The target is a Toprim domain-containing protein from Sphingomonadaceae, and the sequence shown may be a single domain of it.

Target: MLASFEPALLVAMRKAGAIAAIQRIFLDPSTADYTEKRVLGQAIGAAWTNGPPGKTIGICEGFETAAAYTSLTGIQAWATMGAKRFHQVDIPASVETVILLADNDAEGRRARERAAETYRRPGLAIETEWPPFRMNDWAQLLKR

Starting 63-residue minibinder: MREVVFRYPPGSRVSPREIRRKTKSAVKENVKPGEDILVEFFRNPDGGWTLRFIILPSDEVRR

In silico complex, binder last:
């Protein structure tokens, strides 16, 4: 009997350029839909990144959104891989602006409010971008 | 260690749906029992983008 065939998508979460955690996202083998997530290591402070930070970074929940935002805008977007970590990214001192790419639903608004308060520091501008008004969350871009 | 790579030229719009679709395809077509798949996305020197999946034994992930 084979061990279970449960492939995992691995999302490396980094802080200060080093891997601090890996989120394992288990996939349904037939549909490839996400089924379960488990974190290895210390995810607090870390994020999935797709390059070094600029003076501006975006923060969003999913790596797909982060990658898409970066490719469209040239602005590094980092993914927290969970709403509970939305306010928990270690933001380098060199960053001058954070754009909160928040979902426009009750959970996303609470996460944005928490993040705006938590990230407040001298020299850091905090901005928010909401999904287009026809969409409640950034994840709806996955349907297109 | 194996990889699956998708390249996008400068000016490409890489949507979240495209990334999710490529992720699903890479997993379904390439991952065997005992393996996991790591996602990377990065800017190429020419200004384009690379979506890369690295397939590795699950026991290497734990190191």

The site on the target includes a strand (L9 to A12), the loop before it (F5 to A8), the stretch from L27 to Y34 and a helical face from F63 to S71. All structures and binding effects are model predictions, and experiments could give different results.

## Step 1: K32W, L38Y

Predicted affinity decreases with K32W and L38Y. Binder loop position 32 only grazes target F5, before and after. In the binder's second strand, Y38 keeps the leucine's contact with target L10 and reaches I22, but the pair brings no benefit and the starting design remains the parent sequence.

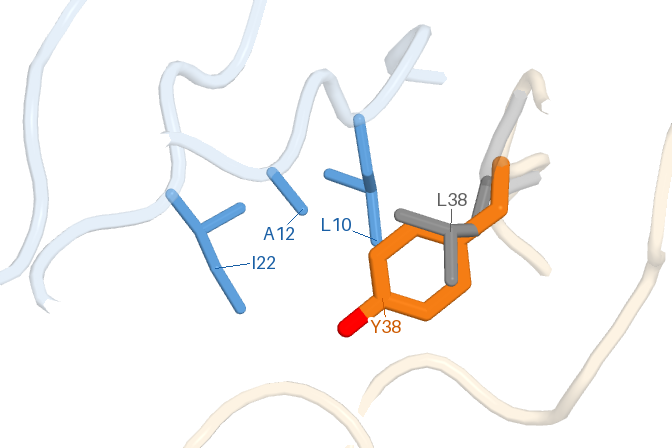
L38Y near target L10, A12 and I22, with the old side chain gray, the new one orange and target residues blue. Dashes in these pictures mark polar contacts in a single prediction; some don't hold up in repeat predictions, and the text doesn't count them.

## Step 2: I37K, L56H

Together, I37K and L56H are predicted to diminish binding sharply, and no reliable pose emerges. Binder I37 rests against target L9 and forms backbone hydrogen bonds with A8 and L10, while L56 only brushes L10. A charge at this nonpolar strand pairing may be costly, although the mutations are not separated.

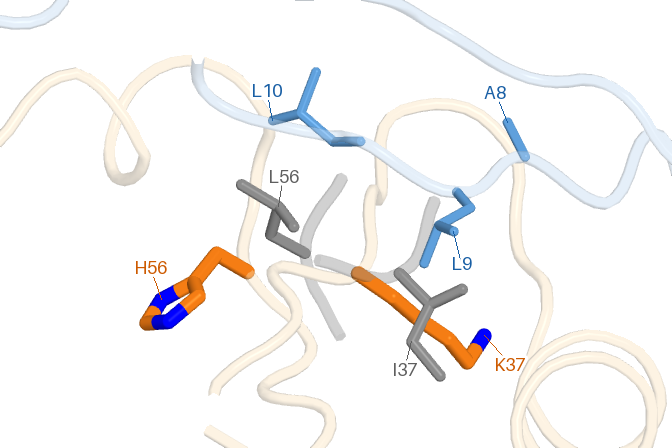
I37K and L56H with target A8, L9 and L10.

## Step 3: L38F

L38F alone lowers predicted affinity. The ring touches target A12 and I22 as well as L10, so added contact does not explain the loss. Given the similar result with tyrosine, an aromatic side chain may be too bulky here.

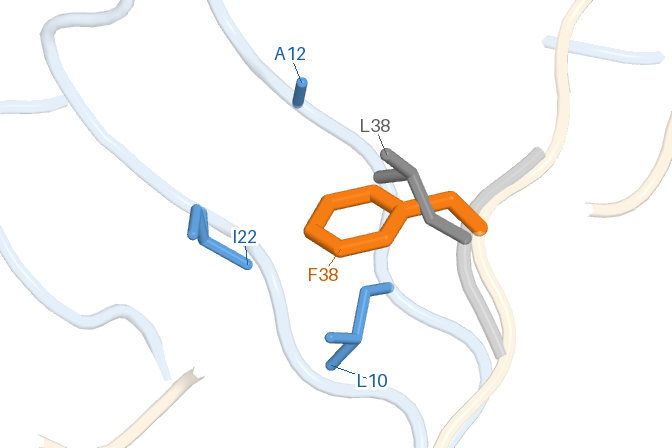
L38F with target L10, A12 and I22.

## Step 4: I19K, K32H

With I19K and K32H, predicted affinity falls steeply and the binder cannot be placed with confidence. I19, in the binder's first helix, lies against target E64 and A67, whereas K32 is peripheral. Burying a lysine between the helices is a plausible cause, even with a glutamate nearby.

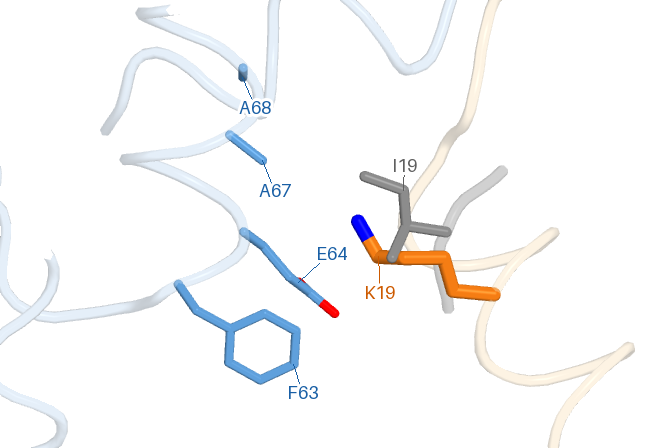
I19K with target F63, E64, A67 and A68.

## Step 5: L38S

L38S leaves predicted affinity essentially unchanged. Serine gives up most of the packing on target L10, and the salt bridge from binder R20 to target E64 disappears. Position 38 thus seems to tolerate a smaller side chain better than a larger one. The parent sequence keeps leucine.

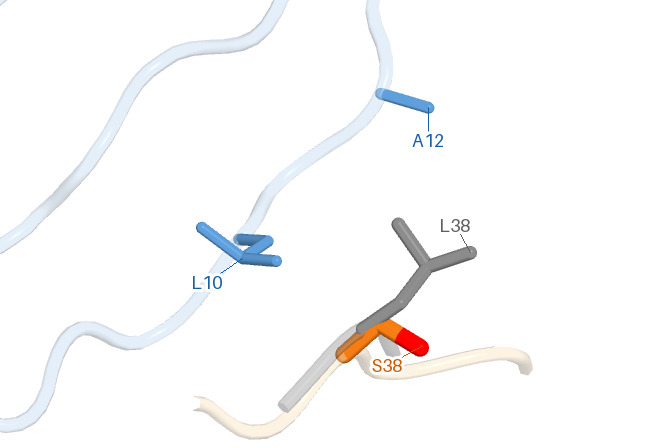
L38S with target L10 and A12.

## Step 6: V31F

V31F has little effect on predicted binding and is not retained. The loop valine skims target F5 and P7, while phenylalanine settles against E6 and P7. Binder I19 and R20 gain packing, but I37 loses its contact with target L9, and these changes may cancel.

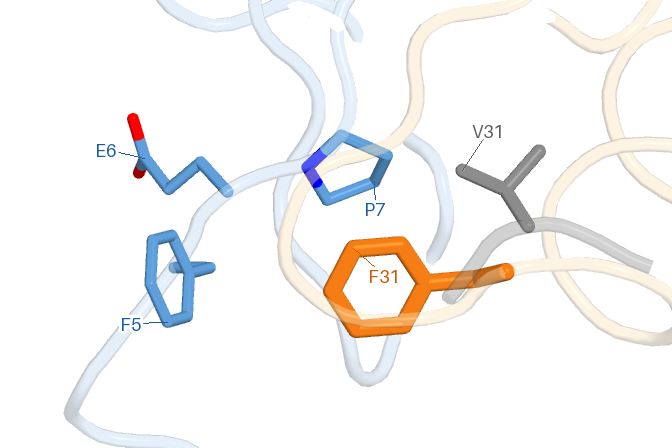
V31F with target F5, E6 and P7.

## Step 7: K24R, V31R

A large drop in predicted affinity follows K24R and V31R, with no dependable pose. Binder K24, in the first helix, contacts target A32 and forms a salt bridge with D33. Arginine preserves that charge, so its bulk, or the new charge at position 31 near target F5 and P7, may be responsible.

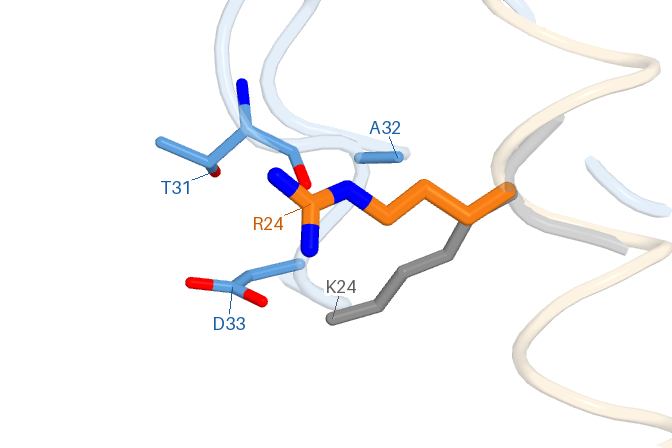
K24R with target T31, A32 and D33, the variant laid onto the earlier design's pose.

## Step 8: F42Y

F42Y is predicted to diminish binding greatly. This strand position moves from grazing target N50 to packing against it, and binder E40 and R43 gain polar contacts with target R14 and T70. However, binder V14 loses its backbone hydrogen bond and packing with target S71, and P16 leaves target A68. The lost helix contacts apparently outweigh the gains.

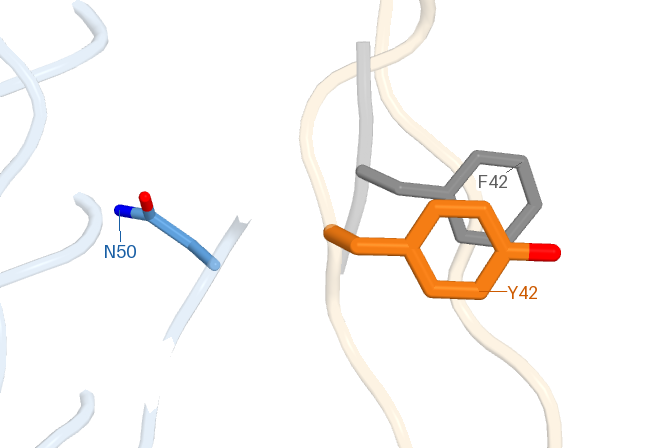
F42Y with target N50.

## Step 9: S15V, P16V

Predicted affinity decreases strongly with S15V and P16V, leaving the pose uncertain. Binder S15 lightly touches target A68, and P16 sits against E64, A68 and L142. Serine and proline suit the start of a helix, so two β-branched valines may disturb the beginning of the binder's first helix.

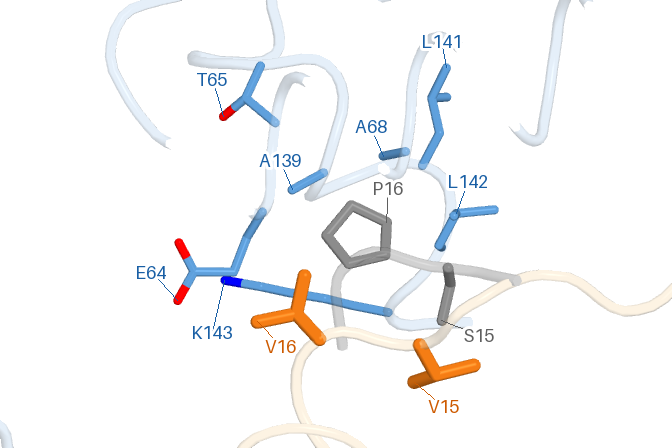
P16V and S15V with target E64, T65, A68 and L141 to K143.

## Step 10: R17K, T23V, V31E, D36Y

Combining R17K, T23V, V31E and D36Y weakens predicted binding severely and yields no trustworthy pose. Binder R17 and V31 make only marginal contacts, and T23 rests on target L9. Binder D36 hydrogen-bonds to the backbone of target A8 and lies against A8 and L10. Disrupting that polar contact could matter, but it is one of four changes.

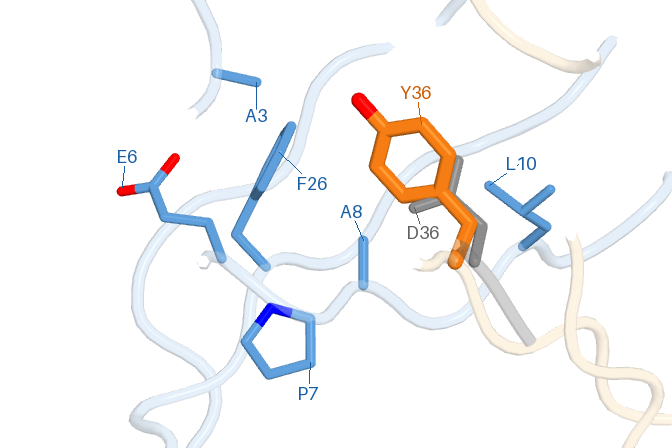
D36Y with target E6, P7, A8, L10 and F26.

## Step 11: P16A

Predicted affinity holds steady with P16A, which is not adopted. Alanine keeps the contact with target E64 but loses A68 and L142. The proline ring therefore seems dispensable, suggesting that the loss in step 9 reflects the valines introduced.

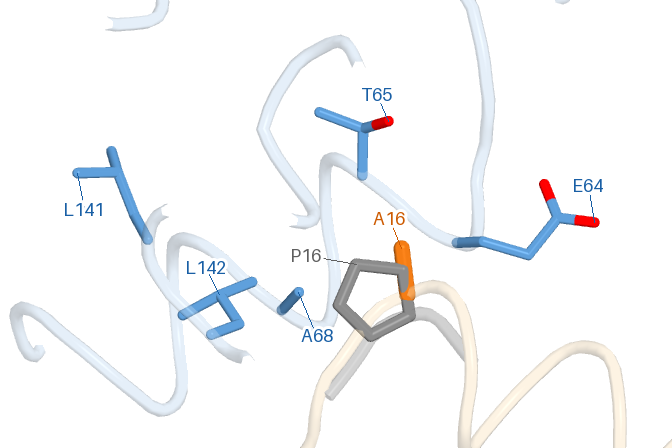
P16A with target E64, T65, A68, L141 and L142.

## Step 12: R17K

On its own, R17K makes no appreciable difference to predicted binding. Both positively charged side chains barely reach target K143 from the first helix, and binder P33 loses contact with target F5 at no evident cost. Arginine stays.

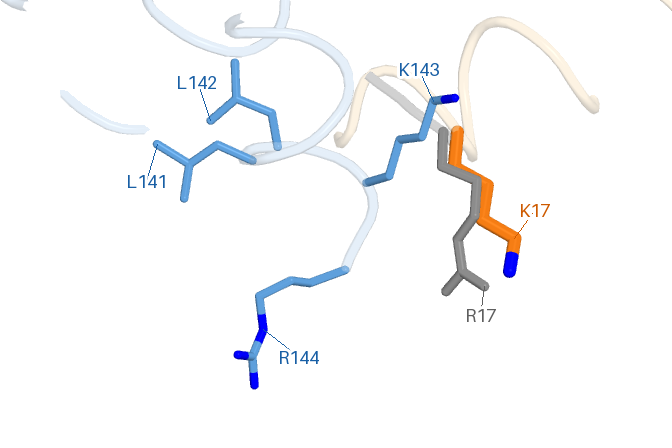
R17K with target L141 to R144.

## Step 13: T23V

T23V is likewise neutral for predicted affinity and is set aside. Valine matches threonine in shape and rests on the same target L9, so the hydroxyl appears unnecessary. With R17K also neutral, the loss in step 10 more likely involves V31E, D36Y or the combination.

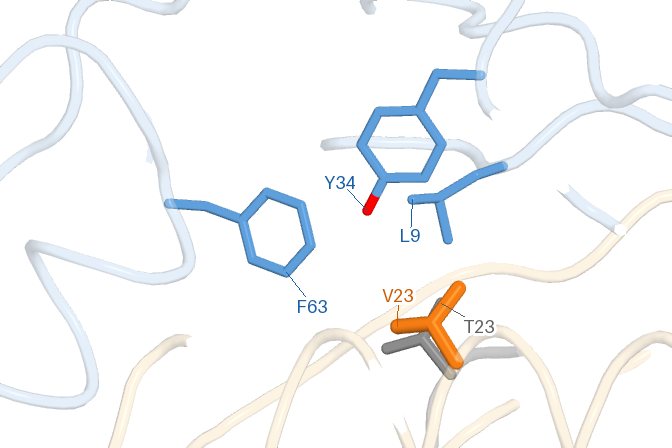
T23V with target L9, Y34 and F63.

## Step 14: K24L

K24L causes a large decrease in predicted affinity. Leucine cannot form the salt bridge with target D33 and instead contacts P7, L27, P29 and A32 in a shifted pose. Binder R13 and R20 gain contacts, but V14, I19 and V27 lose their packing on target S71, E64 and L27, respectively. Lysine may help hold the helix in position.

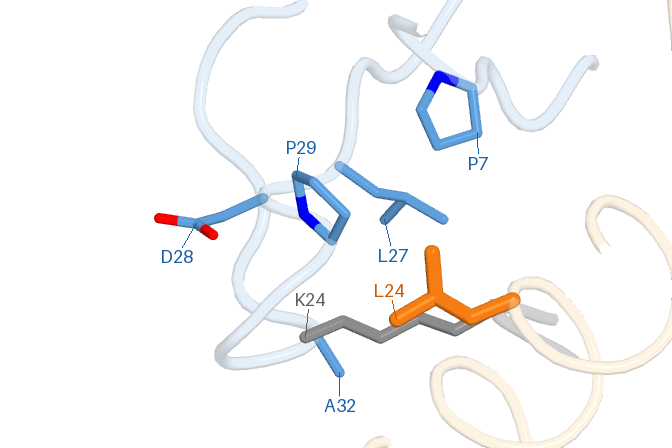
K24L with target P7, L27, D28, P29 and A32, the old binder laid onto the new pose.

## Step 15: I19V, R20L, V27F, L38F

The set I19V, R20L, V27F and L38F is predicted to diminish binding markedly, and no convincing pose is found. It shortens I19 beside target A67, removes the charge that pairs R20 with target E64, enlarges V27 against target L27 and repeats the unfavorable L38F. Their individual shares cannot be assigned.

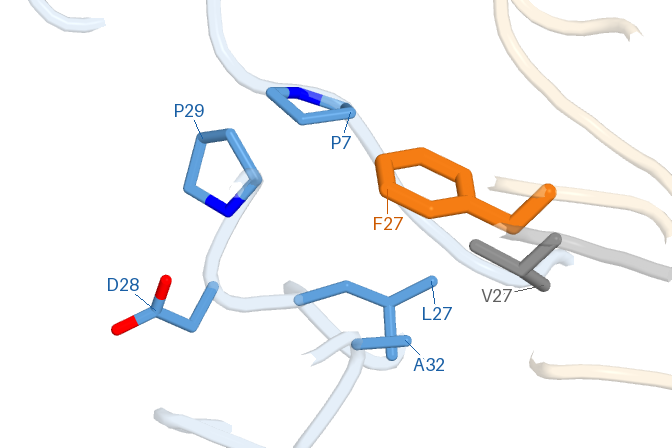
V27F with target P7, L27, D28, P29 and A32.

## Step 16: V14M, W49Y

Predicted affinity increases with V14M and W49Y, and this variant becomes the parent sequence. In the loop, M14 keeps the valine's backbone hydrogen bond and packing with target S71. In the third strand, Y49 still lies against target T70 and S71 and adds a hydrogen bond to the T70 backbone. Binder I19 also gains target A68 and R20 bonds to target Y34, although R17 nears the like-charged target R144. The tyrosine's bond is a plausible contributor, but neither mutation is tested alone.

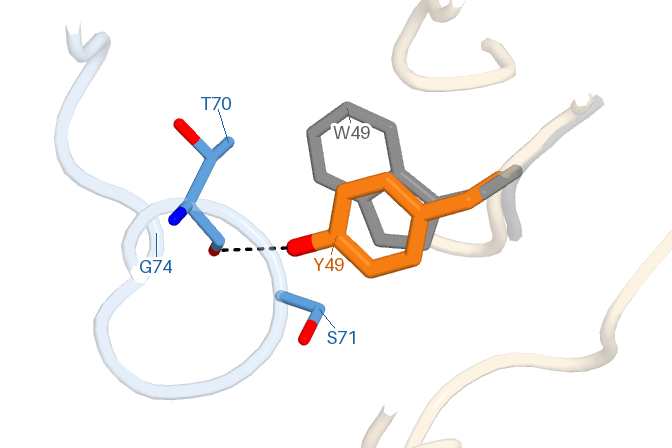
W49Y with target T70, S71 and G74.

## Step 17: R17L, I19L, E35L, L56V

Relative to the new parent sequence, R17L, I19L, E35L and L56V reduce predicted affinity substantially. Binder L17 trades target K143 for R144, without the charge repulsion, and L19 retains target E64, A67 and A68. Position 35 loses its faint contacts, and position 56 still only brushes target L10. Binder M14 and R20 lose packing on target S71 and E64, which may contribute, but the contacts do not clearly explain so large a drop.

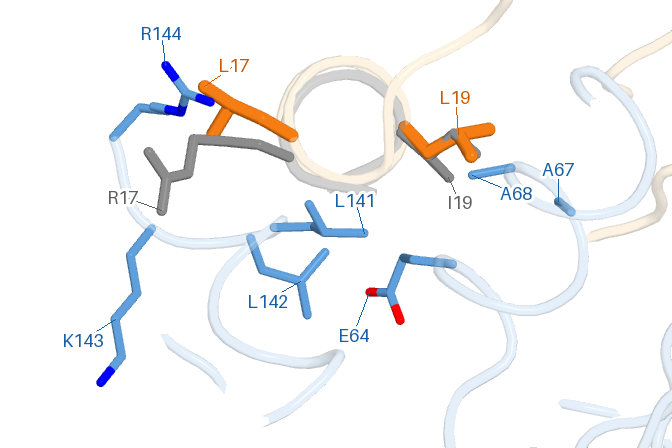
I19L and R17L with target E64, A67, A68 and L141 to R144.

## Step 18: I37P

I37P is predicted to boost binding and is carried forward. Lacking a backbone NH, proline gives up the hydrogen bond to target A8, but keeps the bond to L10 and the packing on L9. Binder V39 now reaches target V11, and F53 reaches L9. Elsewhere, P16 leaves target L142, R20 loses its bond to target Y34, and R17 moves away from target R144. The rigid, nonpolar ring may seat the strand more closely.

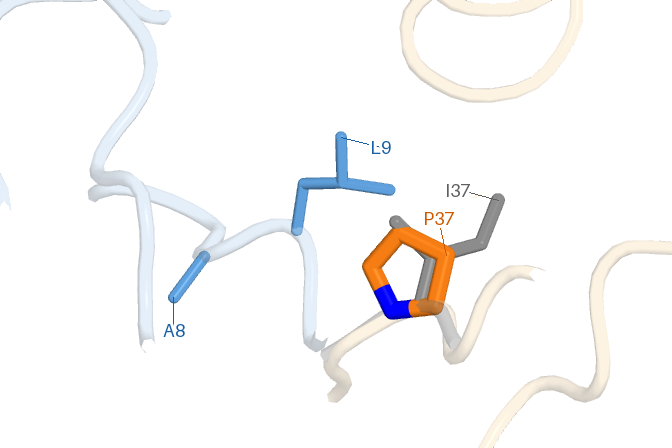
I37P with target A8 and L9.

## Step 19: M14I, S15T, V27F, K28F

With M14I, S15T, V27F and K28F, predicted affinity increases, and all four are kept. Binder I14 still rests on target S71 but without the backbone hydrogen bond, and T15 stays against target L142. F27 extends the valine's contacts with target P7 and L27 to A8 and L9. Where K28 merely skimmed the surface, F28 covers target L27, D28, P29 and A32. Binder R13 and F41 lose target L72 and T70. The two rings probably help by covering a largely nonpolar patch, though neither is isolated, and V27F also belongs to the unfavorable set in step 15.

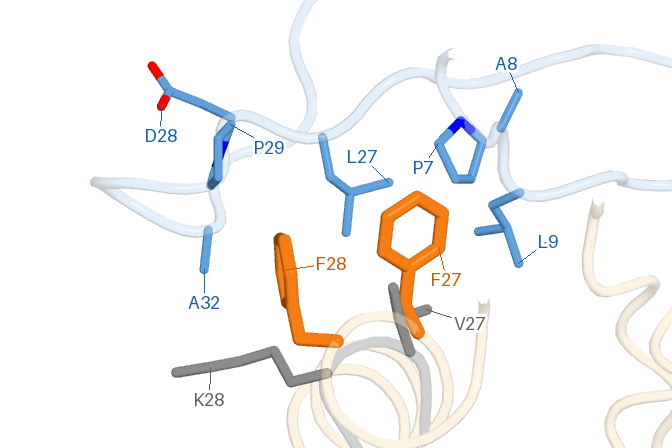
V27F and K28F with target P7, A8, L9, L27, D28, P29 and A32.

## Final design and target preferences

The best design comes from step 19. It carries V14I, S15T, V27F, K28F, I37P and W49Y, has a confidently modelled interface and is predicted to bind far better than the starting design.

Final sequence: MREVVFRYPPGSRITPREIRRKTKSAFFENVKPGEDPLVEFFRNPDGGYTLRFIILPSDEVRR

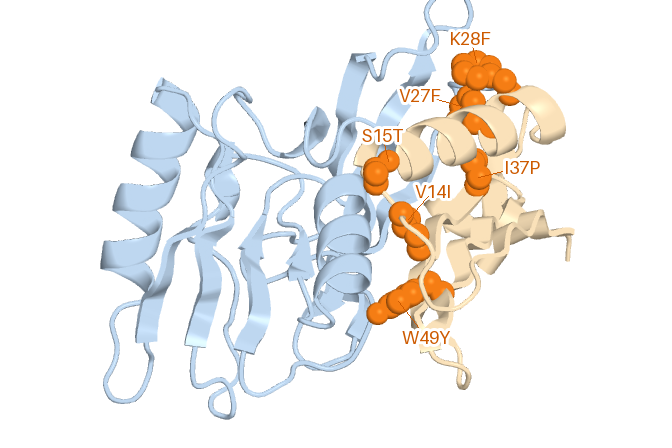
The final complex, with the target pale blue, the binder pale orange and side chains that differ from the start as orange spheres.

The predictions favor a binder strand paired with target A8 to L10, with aspartate at position 36, proline at 37 and valine at 39. Along the first helix, they favor nonpolar I19 against target F63, E64 and A67, R20 paired with target E64, and a β-branched residue at 23 over target L9. Lysine is preferred at 24 beside target A32, and the best design covers the patch from target P7 to P29 with phenylalanines at 27 and 28. At the other end, binder I14, F41 and Y49 lie along target A67, T70 and S71, with the tyrosine bonding to the T70 backbone.

Binder positions 16, 17 and 31 each accept a substitution with little predicted effect. The predictions disfavor aromatics at 38, tyrosine at 42 and leucine at 24, and, less certainly because they come with other mutations, lysine at 19 or 37, charges at 31 and paired valines at 15 and 16. Added contacts are not favored when they displace the binder from the target helix around S71.